Side-chain recognition between a minibinder and SdhE

The starting design was a helical minibinder of 94 residues, set against the FAD assembly factor SdhE from Pseudomonadota.

Starting design: SNVTIAGAKEFKRLMRRLRKKLKGEFSQDFFVEFGKKSLADINDQDIRFIKNMIKISKLVVAKLKKEGKDPKELEKWIEIVKILKELLAVMLAN

Target: MVEDVELNRLFWHSRRGMLELDVLLVPFTKEVYATLNEVDRALYVRLLTCEDQDMFGWFMERSESEDPELQRMVRMILDRVQPK

This is the structural model for those sequences.
């Protein structure tokens, strides 16, 4: 069970102040994070520690993370907004 | 196979407009390097980048419409979506 304090902290961290990232990260935090297992929750928290410029490049598919687990999380986030 | 003169001019015009609209946004930095490319050098990764930018920009427009608090920012992002779609059309016609 995800506590309200934890979720509020994640909303704060997922709000980067850049609309391009906020529209991906904030909804994922609100709608998906609590449904993740412990491994994927920790992975998402680690993704949020990354630099905005790196994440933007990954989300735009301009580059990939060298960490395969981070890249797996990036794909999970993108798949949610790119249904087909 | 060959890029037309008209297509190359339109590509440059759209890139100049886009960079001006993104001035002050960190995403402008990605378009500085992109804008140094000629239309003849556009590849599949460039097309994917523009498609992803359109998708994200539309999400920004949707968010700003829902909030209803910043009409200048909304107008800016609506124009960004428009320019990106025109740019994609030129790139795909290549």
């Amino acid at each position: 069970m995800v506590e309200d304090v934890e979720l509020n902290r994640l909303f704060w961290h997922s709000r980067r102040g850049m609309l391009e990232l906020d529209v991906l990260l904030v909804p994922f935090t609100k709608e998906v994070y609590a449904t993740l297992n412990e491994v994927d929750r920790a992975l998402y928290v680690r993704l949020l520690t990354c630099e905005d410029q790196d994440m933007f490049g990954w989300f735009m598919e301009r580059s990939e993370s060298e960490d395969p687990e981070l890249q797996r999380m990036v794909r999970m986030i993108l798949d949610r907004v790119q249904p087909k | 196979s060959n890029v037309t003169i008209a297509g190359a001019k339109e590509f440059k015009r759209l890139m100049r407009r886009l960079r001006k609209k993104l001035k002050g946004e960190f995403s402008q930095d990605f378009f500085v390097e992109f804008g140094k490319k000629s239309l003849a050098d556009i590849n599949d990764q460039d097309i994917r980048f523009i498609k992803n930018m359109i998708k994200i920009s539309k999400l920004v427009v949707a968010k700003l419409k829902k909030e209803g608090k910043d009409p200048k920012e909304l107008e800016k992002w609506i124009e960004i979506v428009k320019i990106l779609k025109e740019l994609l059309a030129v790139m795909l016609a290549n």

All structures and effects described here were computed with a structural model and, though plausible, have not been checked by experiment.

The binder's third helix supplied most of the interface. Its early turns met target Met60, Glu61 and Arg62, and its later turns lay across a largely nonpolar surface formed by target Leu19, Val23, Leu24 and Val81. The second helix and the loop before it gathered around target Phe56, while Trp77 in the binder's fourth helix rested on target Leu19 and Glu20.

Design 1. The mutation K63E reversed a charge in the binder's third helix, where Lys63 had lain against target Leu19 and Val23. The modelled interaction got weaker, and the starting design was retained. The glutamate only grazed Val23, probably because it was too short to cover this nonpolar patch as the hydrocarbon stem of lysine had.

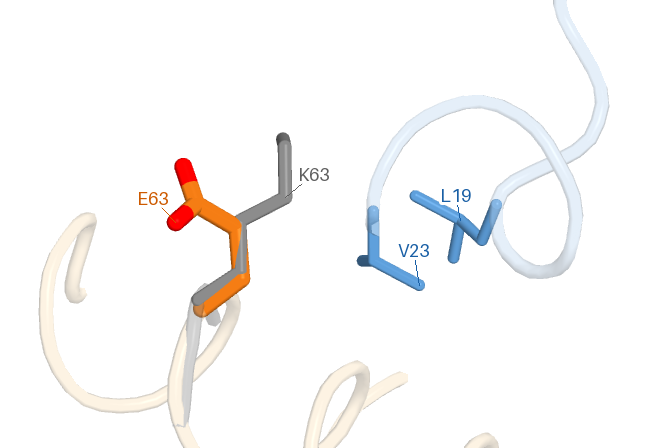
K63E beside target Leu19 and Val23, with the old side chain in gray, the new one in orange and target residues in blue. The close-ups each come from a single predicted structure, whose polar contacts are dashed; the discussion ignores those that don't recur across predictions.

Design 2. Binder Leu64, next along the helix and only just in reach of target Leu19, received the mutation L64K. This was predicted to destabilize the complex. Lysine made equally little contact, and although binder Ser27 gained a backbone hydrogen bond to target Glu20, binder Glu73 came away from Leu19. The leucine may have helped to hold the binder's own helices in position.

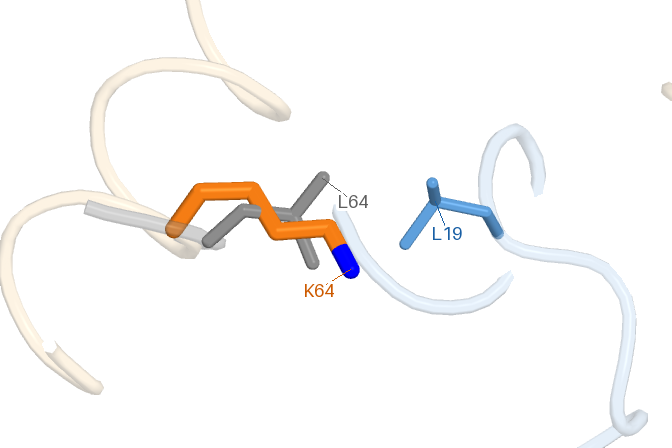
L64K near target Leu19.

Design 3. In the second helix, F30E replaced a ring that had rested on target Gln53, Phe56, Gly57 and Arg62. The result was a weaker modelled interaction than in the starting design. Glutamate kept only Gly57 and Arg62, and its neighbors rearranged. Binder Ser27 lost its hydrogen bond to target Glu20 and its contact with Phe56, binder Phe26 shifted from target Met18 to Glu20, and binder Gln28 met Phe56. The new contacts apparently did not make up for the lost ones.

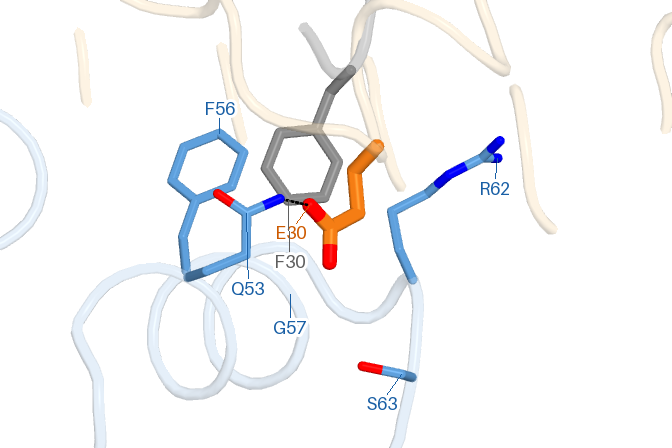
F30E among target Gln53, Phe56, Gly57, Arg62 and Ser63.

Design 4. V60F put an aromatic ring in the third helix, where binder Val60 had sat against target Leu19 and Val23. The modelled interaction got much weaker, and the mutation was dropped. The binder could no longer be placed reliably on the target, so no new contacts could be assigned. The ring was most likely too large for the space that valine had filled.

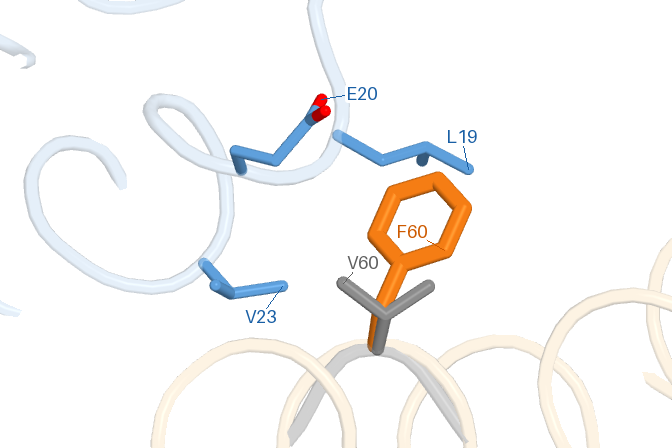
V60F laid onto the earlier design's pose, with target Leu19, Glu20 and Val23.

Design 5. Again from the starting design, F30R put a positive side chain in place of the ring that spanned target Gln53, Phe56, Gly57 and Arg62. The mutation was predicted to destabilize the complex. Arginine touched only Phe56. A flexible chain probably covered this surface less well than a ring, and its charge may have been unwelcome near target Arg62.

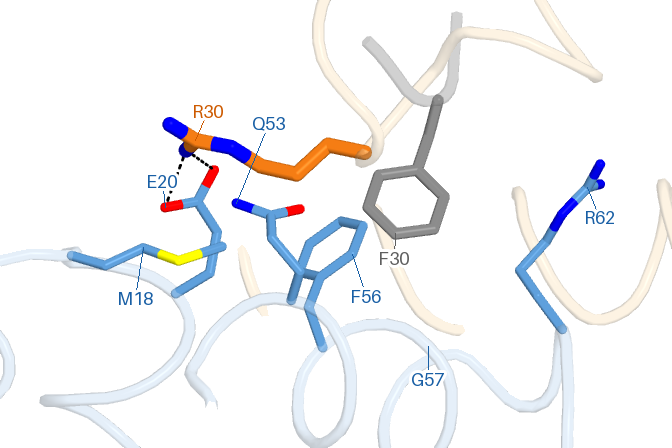
F30R with target Met18, Glu20, Gln53, Phe56, Gly57 and Arg62.

Design 6. I56V trimmed one carbon from binder Ile56, which lay in the middle of the third helix against target Glu20, Leu24 and Met60. The modelled interaction got stronger, and this became the best design so far. Valine kept the same partners. Elsewhere, binder Phe26 reached target Leu21, and binder Ser27 added packing and a backbone hydrogen bond to Glu20, though binder Phe30 and Met53 parted from target Arg62 and Phe56, respectively. The smaller side chain may have let the two proteins settle together more comfortably.

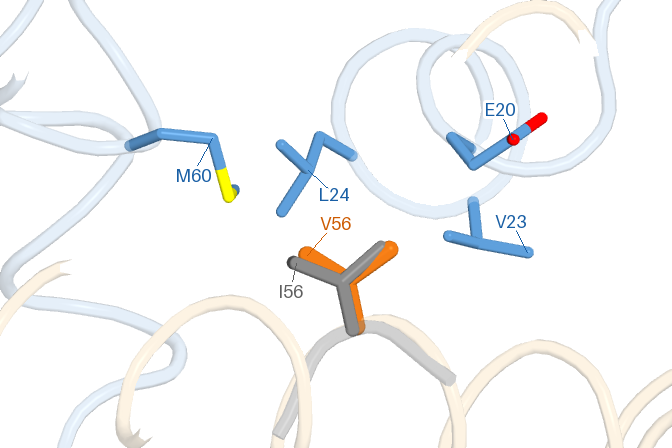
I56V against target Glu20, Val23, Leu24 and Met60.

Design 7. With Val56 carried forward, K63I placed a branched, nonpolar residue where binder Lys63 had covered target Leu19 and Val23. The change was predicted to destabilize the complex greatly. Isoleucine made only glancing contact with Val23. Taken with K63E, this suggested that the position depended on the reach of lysine, and perhaps its charge, more than on hydrophobicity alone.

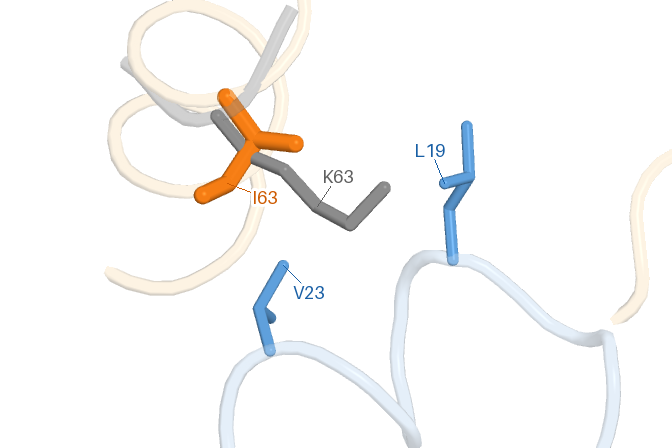
K63I beside target Leu19 and Val23.

Design 8. Ser27, in the binder's second helix, had been hydrogen-bonded to target Glu20 and in contact with target Phe56 before the mutation S27H. The modelled interaction was essentially unchanged, so serine stayed. Histidine kept a hydrogen bond to Glu20, still touched Phe56 and reached target Met18, but binder Phe26 lost target Leu21 and Phe56. Gains and losses seem to have cancelled.

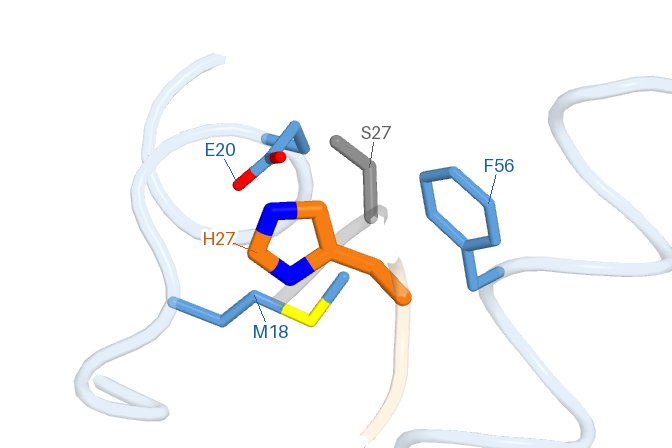
S27H with target Met18, Glu20 and Phe56.

Design 9. F26K changed the adjacent loop residue of the binder, whose ring had touched target Met18, Leu21, Asp52, Gln53 and Phe56. The modelled interaction got much stronger, and Lys26 joined Val56 in the best design so far. The lysine still lay on Met18, and now formed a salt bridge with Asp52 and a backbone hydrogen bond to Gln53. Binder Met53 gained target Glu20 and Phe56, while binder Ser27 gave up part of its contact with Glu20. Pairing the aspartate with an opposite charge probably outweighed the loss of aromatic packing.

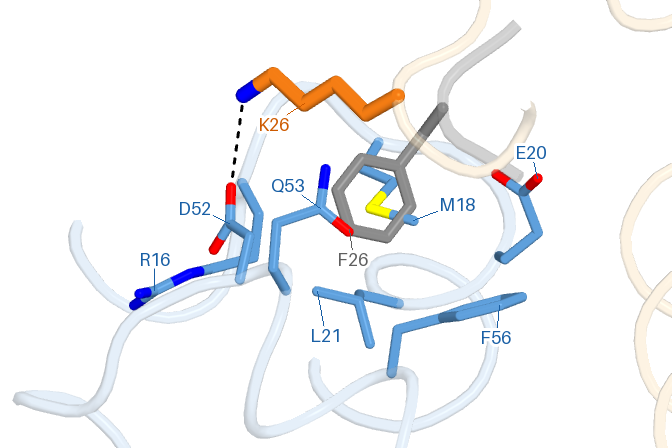
F26K among target Arg16, Met18, Glu20, Leu21, Asp52, Gln53 and Phe56.

Design 10. The mutation L87I fell in the binder's fourth helix, where Leu87 had no lasting contact with the target. Predicted stability stayed about the same, and leucine was kept. Isoleucine was likewise out of contact, and a conservative exchange away from the interface presumably disturbed little.

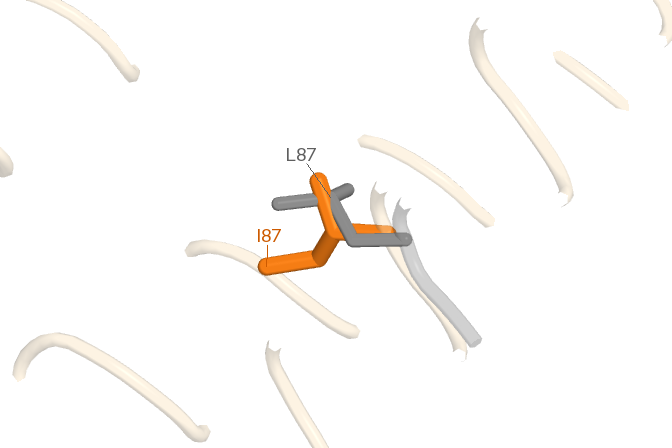
L87I, with no target residue close enough to be drawn.

Design 11. V56I restored the original residue at binder position 56, now in the presence of Lys26, where valine had touched target Glu20, Leu24 and Met60. Compared with the best design so far, the modelled interaction got weaker. Isoleucine had the same partners, so the contacts alone did not explain the difference. The agreement with design 6 pointed to a snug site better suited to valine.

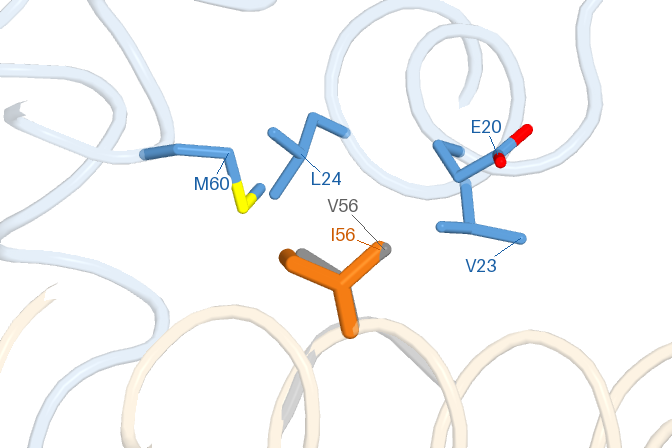
V56I against target Glu20, Val23, Leu24 and Met60.

Design 12. Early in the third helix, R48V removed a long, charged side chain that had merely brushed target Met60 and Glu61. This was predicted neither to stabilize nor to destabilize the complex appreciably, and it was not carried forward. Valine rested against Glu61, but at this seemingly peripheral position neither residue appeared to have an advantage.

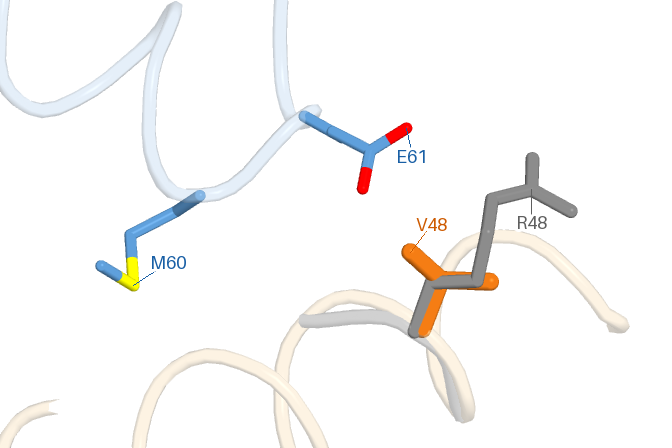
R48V near target Met60 and Glu61.

Design 13. Nearby, binder Asp46 had formed a salt bridge with target Arg62, and D46T replaced it with a neutral residue. A weaker modelled interaction followed, so aspartate remained. Threonine found no steady partner, and binder Gln45 lost its hydrogen bond to the backbone of target Glu61. The charge pair had probably helped to anchor this end of the helix on the target's loop.

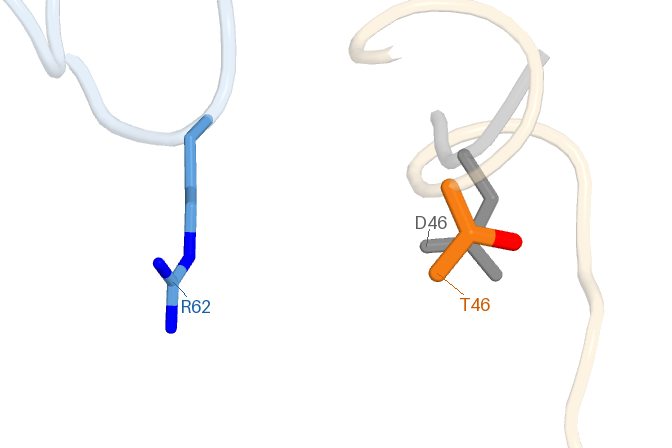
D46T beside target Arg62.

Design 14. V60L lengthened by one carbon the binder side chain that sat on target Leu19 and Val23. It was predicted to destabilize the complex and was set aside. Leucine kept both partners and binder Phe49 gained target Phe56, but binder Lys63 lost Val23. As with phenylalanine at this position, though less severely, extra bulk seemed to crowd the site.

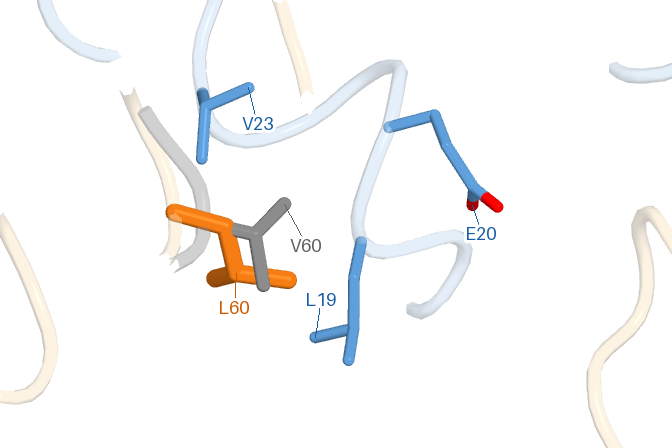
V60L with target Leu19, Glu20 and Val23.

Design 15. K55I removed a charge from the third helix, where binder Lys55 had lain against Val81 and Pro83 near the target's C-terminus. The mutation was predicted to stabilize the complex, and Ile55 entered the best design so far. Isoleucine packed against target Val81 and Gln82. The lysine had formed no salt bridge with the target, so a less flexible, nonpolar side chain probably covered this surface at lower cost.

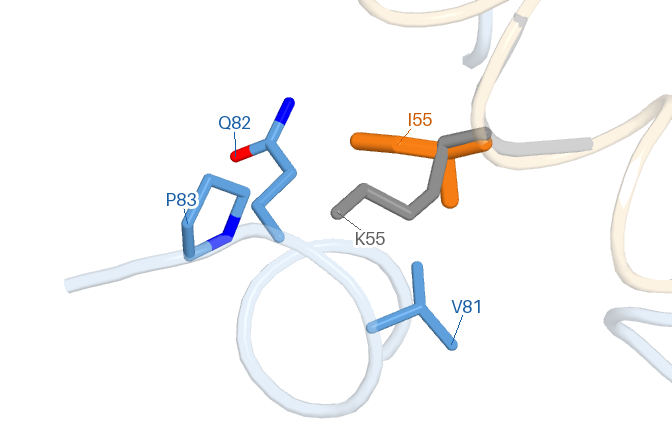
K55I beside target Val81, Gln82 and Pro83.

Design 16. F30D put a short acidic side chain in place of binder Phe30, which by then rested on target Gln53, Phe56 and Gly57. The modelled interaction held about level, and phenylalanine was retained. Aspartate touched Phe56 and made a salt bridge and a backbone hydrogen bond with target Arg62, which in turn lost its salt bridge to binder Asp46. Binder Phe49 gained Phe56, and binder Asn52 bonded to the backbone of target Met60. These polar contacts may have offset the loss of the ring. Neither glutamate nor arginine had formed such a bridge, although both were tried in the starting background.

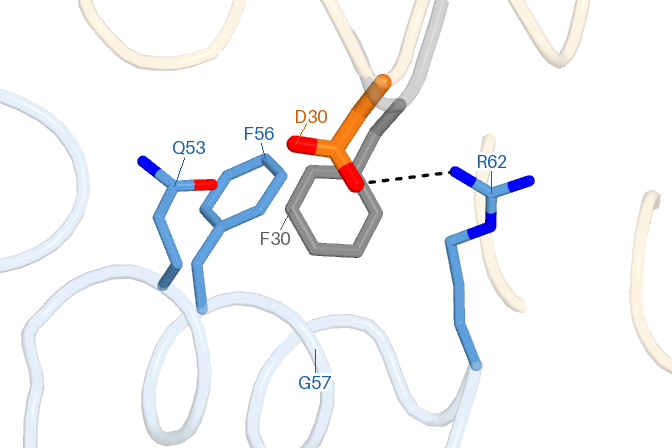
F30D among target Gln53, Phe56, Gly57 and Arg62.

The best design overall was design 15, which carried F26K, K55I and I56V. Its interface was modelled with confidence, and its predicted interaction was much stronger than that of the starting design.

Final design: SNVTIAGAKEFKRLMRRLRKKLKGEKSQDFFVEFGKKSLADINDQDIRFIKNMIIVSKLVVAKLKKEGKDPKELEKWIEIVKILKELLAVMLAN

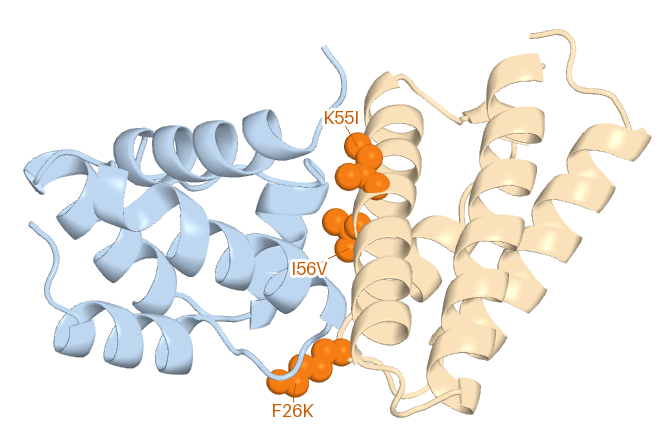
The whole final complex, with the target in pale blue, the binder in pale orange and the side chains that differ from the start as orange spheres.

Against SdhE, the predictions favored a closely fitted nonpolar center flanked by complementary charges. At the center, they preferred compact valines at binder position 56, facing target Glu20, Leu24 and Met60, and at position 60, facing target Leu19 and Val23. Beside these, they favored a long lysine at binder position 63 and a nonpolar isoleucine at position 55, against target Val81. On the flanks, binder Lys26 paired with target Asp52 and gave the largest predicted gain, while binder Asp46 paired with target Arg62.

Binder position 30 was served about equally by an aromatic ring or by an aspartate bridging to Arg62, and positions 27, 48 and 87 tolerated the substitutions tried. The predictions argued against added bulk at binder positions 56 and 60, shorter side chains at 63, lysine at 64, glutamate or arginine at 30, and loss of the negative charge at 46.